Nanobody design against a Bacillaceae helix-turn-helix transcriptional regulator

Target sequence: MNLKCNLKWLIPKSGKNQNEIANQMGVSKQMFSNWVSGRNYMRVDKAYKLAKILNVKVDDLYEEIDITDISK

Starting nanobody, numbered sequentially along the chain: QVQLQESGGGLVQAGDSLRLSCAASGRLSSFKAVGWFRQAPGKEREFVAASLSKTLYADSVKGRFTISRNNAKNTVYLQMNSLKPEDTAVYYCVADSYYDEDGEPDVDDYDYWGQGTQVTVSS

Computed backbone of the complex, before any changes:
């Protein structure tokens, strides 16, 4: 299963600063940046904490990619 | 590589409506997320609207702006109603690629940005 991270849209929508969010999460700026870029997935406990900070559901943080269905 | 070109900007009066278009050179249906950002002179770029699996809007435009897309025409639209001088900015179309040119997922995800179109709302 391949997932696309939606943080690049959800963070600016929230109006919150990315570094401020990383501080609230208790993680390094680099670790948080790796989540945003999709280089790393966050653990499920971090995902729930971040969803609360952004006032979204965990399911909003990621979308499934279907690489075999590019015609749609 | 996808190229995006915005059009439909201009000078309008407060209360007017304007429809922005963004033409994509690649298949727009290959993008899960498309959206709009704007930047006023001397200010940071701000989020306006995005079409993901659901539609997202900045609070400042909710109820006045509508994002839509037509994948058959490879075009994204931003309908802007009840325009205010605060909406004056260069508007940028943005698309999120899930795939590189070879159809593989792009884990180092690039935003594709248009060159922008100026919207000026006079009071």
């Amino acid at each position: 299963m391949n997932l696309k991270c939606n943080l690049k849209w959800l963070i600016p929508k929230s109006g919150k600063n990315q570094n401020e969010i990383a501080n609230q999460m208790g993680v390094s700026k680099q670790m948080f940046s790796n989540w945003v870029s999709g280089r790393n997935y966050m653990r499920v406990d971090k995902a729930y904490k971040l969803a609360k900070i952004l006032n979204v559901k965990v399911d909003d943080l990621y979308e499934e990619i279907d690489i075999t269905d590019i015609s749609k | 590589q996808v190229q995006l070109q915005e059009s439909g900007g201009g000078l309008v009066q407060a209360g007017d409506s304007l429809r922005l278009s963004c033409a994509a050179s690649g298949r727009l249906s290959s993008f899960k997320a498309v959206g709009w950002f704007r930047q006023a002179p001397g200010k940071e770029r701000e989020f306006v609207a995005a079409s993901l699996s659901k539609t997202l809007y900045a609070d400042s435009v909710k109820g006045r702006f509508t994002i839509s897309r037509n994948n058959a025409k490879n075009t994204v639209y931003l309908q802007m109603n009840s325009l205010k001088p605060e909406d004056t900015a260069v508007y940028y179309c943005v698309a999120d690629s899930y795939y590189d040119e070879d159809g593989e997922p792009d884990v180092d995800d690039y935003d594709y940005w248009g060159q922008g179109t100026q919207v000026t709302v006079s009071s």

All structures and effects on binding described here were computed, and none was measured in an experiment.

The first mutant was R27->Q/A50->R/D96->I. Binder R27 had grazed target I70 and A50 had rested on target W9, while D96 had contacted target K4, salt-bridged K8 and hydrogen-bonded W9. The predicted consequence for complex formation was a large loss. No reliable pose emerged. Crowding W9 with an arginine and removing an acid from beside the lysines were both plausible causes.

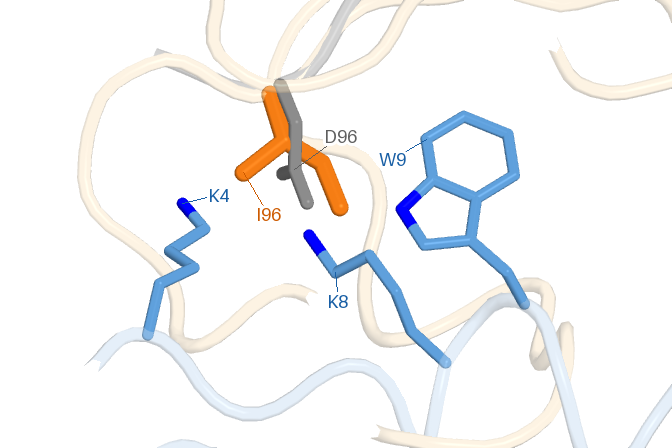
D96->I near target K4, K8 and W9, with the old side chain gray, the new one orange and the target blue. The close-ups each come from a single predicted structure, whose polar contacts are dashed; the discussion ignores those that don't recur across predictions.

In G35->A/L52->V/Y99->K, binder G35 had brushed target W9, L52 had lain against target N6 and W9, and Y99 had covered target I65, I67 and I70. Compared with the starting design, the mutant was predicted to reduce affinity sharply. It could not be placed with confidence. Lysine seemed a poor partner for the isoleucines, though the other swaps may also have disturbed packing around W9.

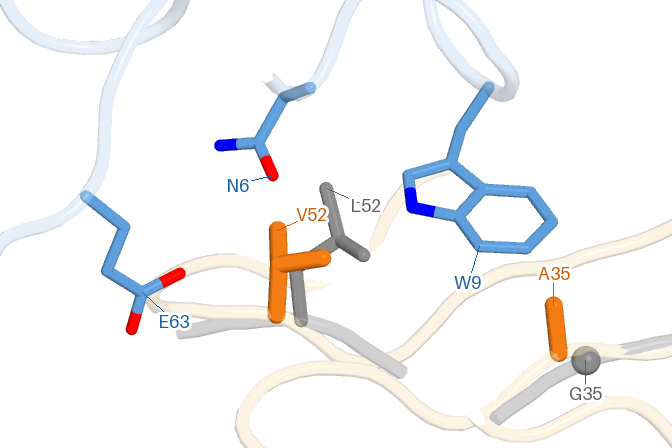
L52->V and G35->A with target N6, W9 and E63.

P105->G/V107->A changed CDR3 residues that had made only glancing contact, P105 with target N2 and V107 with target S37 and G38. Predicted binding got better, and this mutant became the template for further swaps. The pose shifted, the backbones of G105 and A107 hydrogen-bonded target Q18, and A107 packed against target I11. Binder D100 also gained a salt bridge to target K8, although some contacts with W9 were lost. A more flexible, less bulky loop probably settled closer to the target.

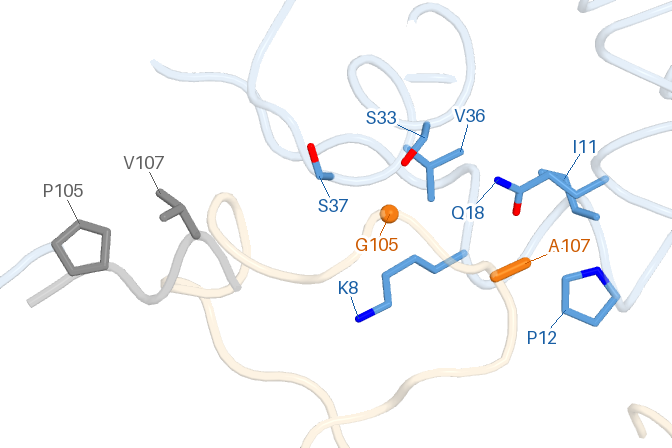
V107->A and P105->G with target K8, I11, Q18 and S37.

Next came K32->Q/D100->E/G105->I. Binder K32 had contacted target K4, paired with E63 and hydrogen-bonded the E64 backbone. D100 had paired with target K8, and G105 had bonded to target Q18. There was reason to expect weaker binding from this mutant. In a shifted pose, Q32 kept only K4 and E100 merely brushed target S37. I105 retained the Q18 bond and added packing on target K8, I11 and V36, which apparently did not repay the lost charge pairs.

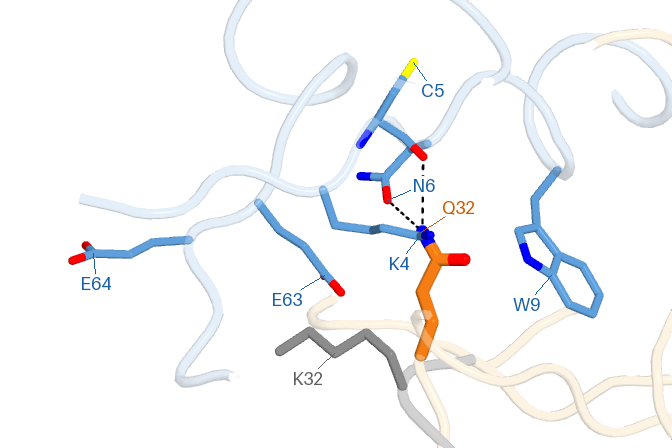
K32->Q with target K4, E63 and E64.

D96->N/Y98->R/D100->N replaced binder aspartates that had paired with target K8, D96 also lying against W9, and a tyrosine that had rested on target I65. Where these swaps were made, modelled affinity fell steeply. No dependable pose was found. Trading acids for amides and adding an arginine made CDR3 much less negative, which likely suited the target's lysines badly.

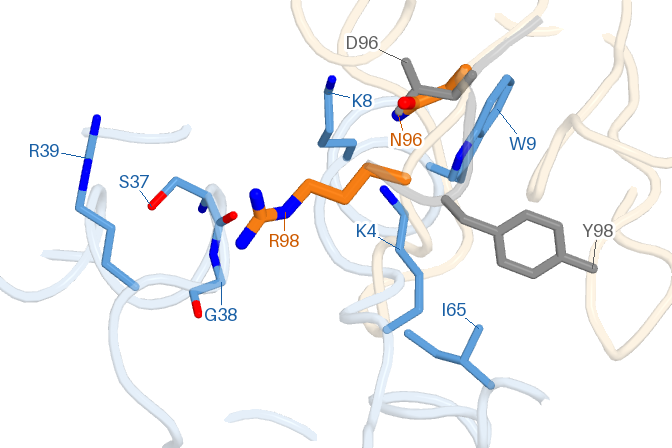
Y98->R and D96->N with target K4, K8, W9 and I65.

In L56->D/D96->I/D102->E, binder L56 had packed against target L10 and K13, D96 had engaged target K8 and W9, and D102 had lacked a stable partner. The mutant's predicted affinity decreased greatly, and its placement was uncertain. Every mutant that replaced D96 had now fared this way, suggesting that the aspartate mattered, although it was never changed alone. Putting a charge beside L10 may have added to the cost.

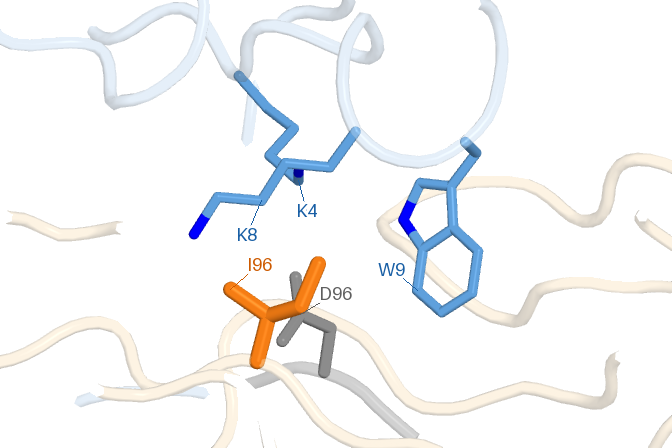
D96->I with target K4, K8 and W9.

K32->Y/G103->D/Y110->I followed. Binder K32 had engaged target K4, E63 and E64, and the G103 backbone had bonded to target R39. Y110 had packed against target K8 and W9 and hydrogen-bonded the K8 backbone. The computed effect on complex formation was a gain, making this the template. Y32 spread across target K4, E63 and I65 and hydrogen-bonded N6, while D103 only grazed R39 and I110 stayed on W9. Binder D108 gained a bond to target Q18. The tyrosine's broad contact may have outweighed the lost salt bridge, but its share could not be separated.

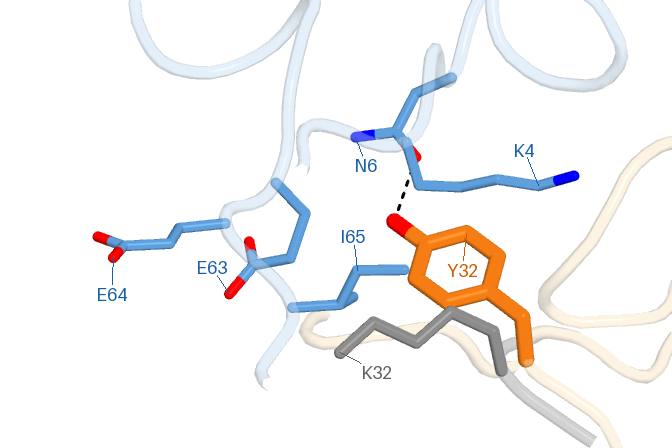
K32->Y with target K4, N6, E63 and I65.

In L56->I/D111->N, binder L56 had leaned on target K13 and D111 had formed a salt bridge with target K8. Relative to the template, the pair was predicted to reduce affinity. I56 still met K13, but N111 hardly reached K8. The pose moved, and although binder D103 picked up K8, D96 and S97 lost their bonds to target K4. Neutralizing D111 seemed the likelier cause.

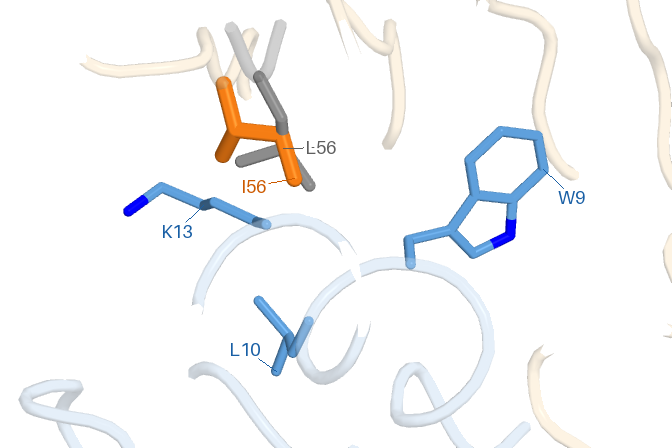
L56->I with target W9, L10 and K13.

The next mutant was Y98->D/A107->Q/D108->N. Binder Y98 had covered target I65 and I70, A107 had skimmed target K8, S37 and R39, and D108 had hydrogen-bonded target Q18 and S33 while touching V36. Modelled binding got much worse. D98 made little contact, Q107 only brushed S37, N108 lost Q18, and binder Y99 let go of target I67. A short, charged side chain probably could not replace a ring on the isoleucine patch.

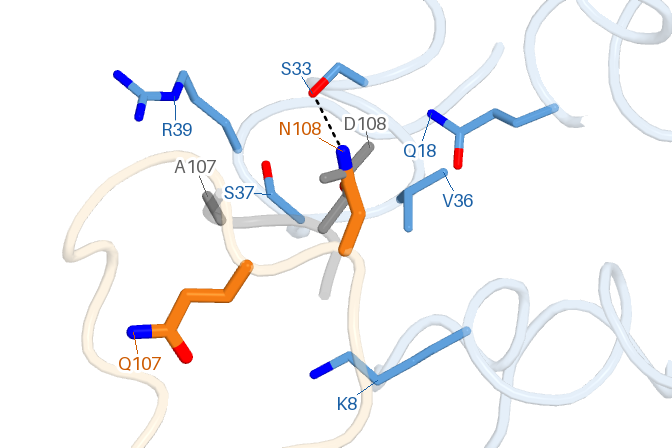
D108->N and A107->Q with target Q18, S33, V36 and S37.

In V34->F/V94->L/D108->W, binder V34 had grazed target W9, V94 had packed against it, and D108 had engaged target Q18, S33 and V36. These swaps were expected to weaken binding. F34 and L94 met W9 much as before, but W108 lost the aspartate's hydrogen bonds. The pose shifted, taking binder Y99 off target I67 and I70. Tryptophan was probably too bulky for that polar site.

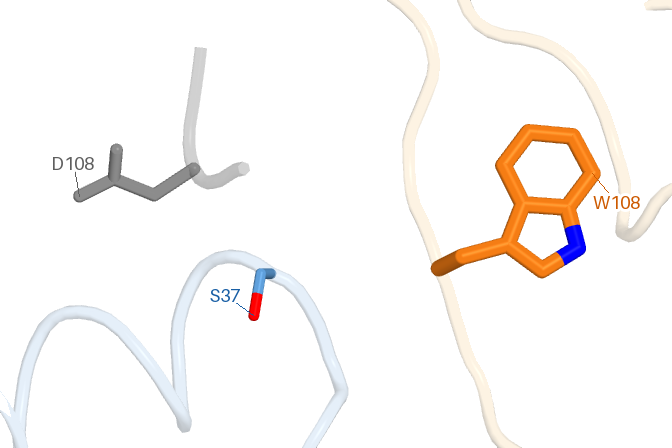
D108->W with target S37.

V94->I/Y99->K altered binder residues that had rested on target W9 and on target I67 and I70, respectively. With these swaps, predicted affinity dropped a long way. I94 still reached W9, but K99 found no lasting partner, and in the shifted pose binder F37 and A50 left W9. Both mutants carrying K99 had done badly, consistent with the isoleucines needing a hydrophobic partner.

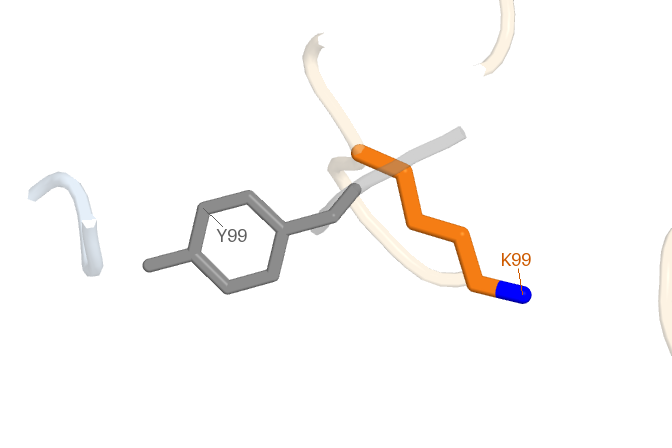
Close-up of Y99->K in the binder's CDR3.

In Y32->R/V34->I/L56->I, binder Y32 had contacted target K4, N6, E63 and I65, V34 had brushed target W9, and L56 had touched target K13. The mutant's computed affinity decreased. R32 kept the N6 bond, salt-bridged E63 and bonded to the target C5 backbone, but it gave up I65 and brought positive charge close to K4, a possible source of repulsion. The new isoleucines kept the old contacts, though I56 had now appeared in two losing mutants.

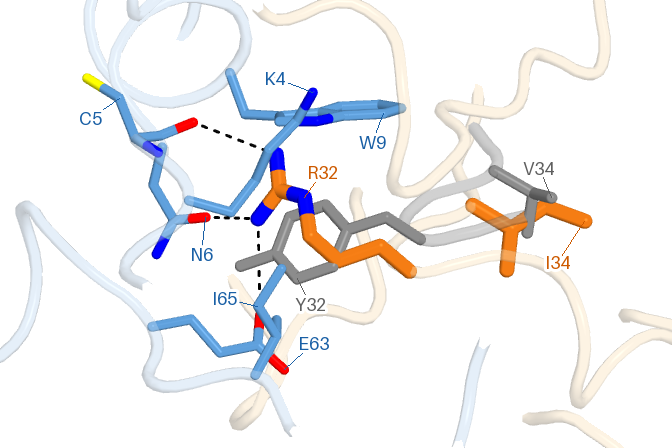
Y32->R and V34->I with target K4, N6, W9 and E63.

A33->G/L52->R/K54->L came next. Binder A33 and L52 had packed against target W9, and K54 had paired with target D60. The predicted result for complex formation was a loss. G33 scarcely touched W9, R52 turned to target K4 and E63, and L54 met D60 without a charge to offer. Binder Y32 lost K4, N6 and E63 as the pose changed, so the new R52 salt bridge to E63 may have come at its expense.

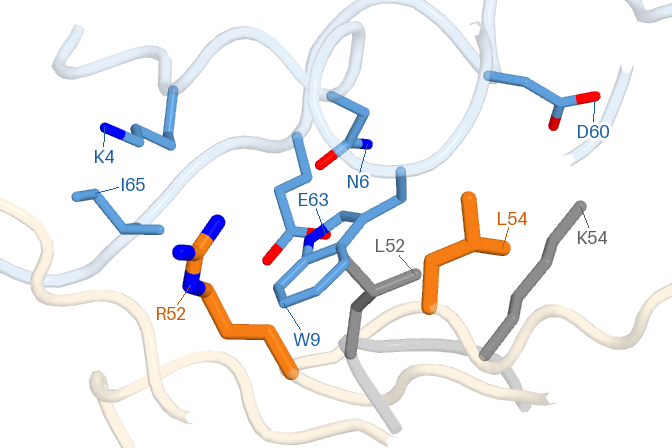
L52->R and K54->L with target K4, W9, D60 and E63.

In K54->Y/L56->Q, binder K54 had salt-bridged target D60 and L56 had lain against target K13. The mutant was predicted to bind far more weakly than the template. Y54 moved to target D59, while Q56 packed on target L10 and K13 and hydrogen-bonded D60. The pose shifted and binder Y99 left target I67 and I70. Both replacements of K54 had accompanied losses, suggesting that its charge helped hold the binder in place.

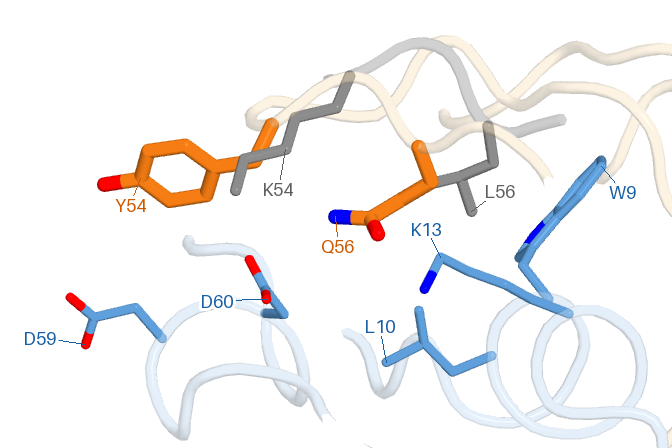
L56->Q and K54->Y with target L10, K13, D59 and D60.

For A33->G/V34->M/Y98->F, binder A33 had packed against target W9, V34 had grazed it, and Y98 had covered target I65 and I70. Predicted binding got much better, and the mutant became the template. F98 kept both isoleucines, while G33 and M34 touched W9 only lightly. Binder D96 regained its hydrogen bond to W9 but lost its salt bridge to target K8. Dropping the tyrosine hydroxyl may have suited the nonpolar patch, but the contacts did not explain so large a gain.

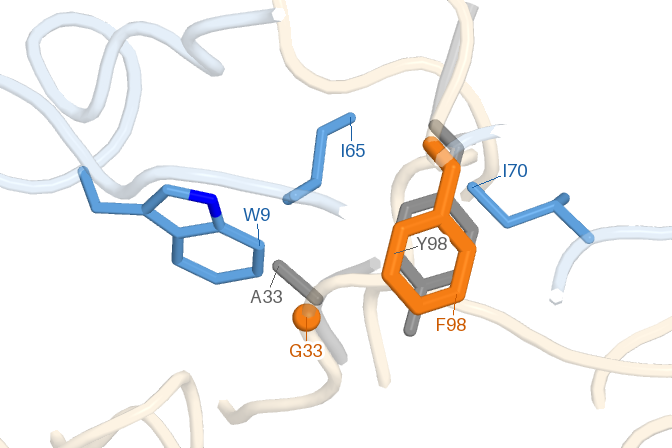
Y98->F and A33->G with target W9, I65 and I70.

In A95->V/A107->W, binder A95 had just reached target W9 and the A107 backbone had hydrogen-bonded target K8. There was reason to expect weaker binding. V95 made no stable contact and W107 only brushed K8. As with Q107 earlier, a larger side chain may have kept the loop from lying close.

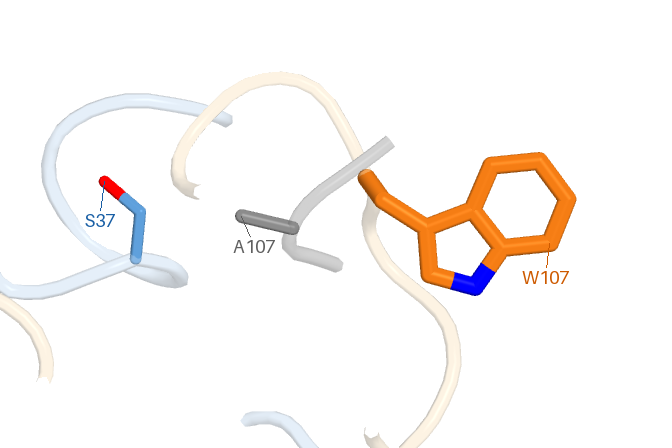
A107->W with target S37.

The best design carried K32->Y/A33->G/V34->M/Y98->F/G103->D/P105->G/V107->A/Y110->I. It had a confidently modelled interface and was predicted to bind far better than the starting nanobody.

Final sequence: QVQLQESGGGLVQAGDSLRLSCAASGRLSSFYGMGWFRQAPGKEREFVAASLSKTLYADSVKGRFTISRNNAKNTVYLQMNSLKPEDTAVYYCVADSFYDEDDEGDADDIDYWGQGTQVTVSS

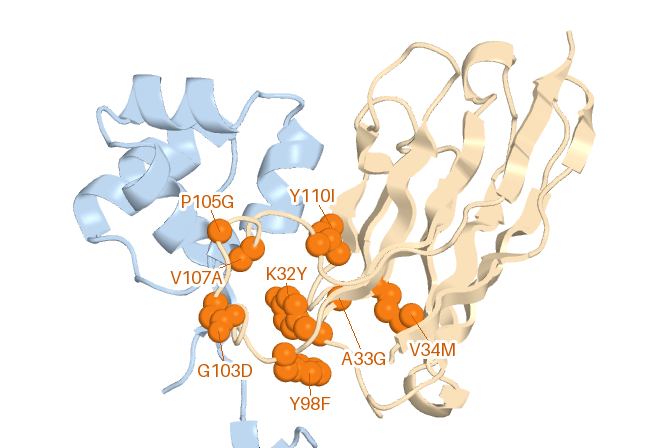
The final complex, with the target pale blue, the binder pale orange and side chains that differ from the start as orange spheres.

Overall, the predictions favored hydrophobic cover for target W9, supplied by binder A50, L52, V94 and I110, with F37, F47 and L56 covering the neighboring target L10, P12 and K13. They favored aromatic rings at binder 98 and 99 against target I65 and I70, and a tyrosine at 32 spanning target K4, N6, E63 and I65. Target K4 and K8 were best met by aspartates at binder 96, 100 and 111, target D60 by a lysine at 54, and target Q18 and S33 by an aspartate at 108. Small residues were preferred at binder 105 and 107.

The predictions disfavored charges on the isoleucine patch, removal of the acids facing the lysines, loss of binder K54, and bulk at binder 107 or 108. Because the swaps always came in groups, each single-position preference remained an inference.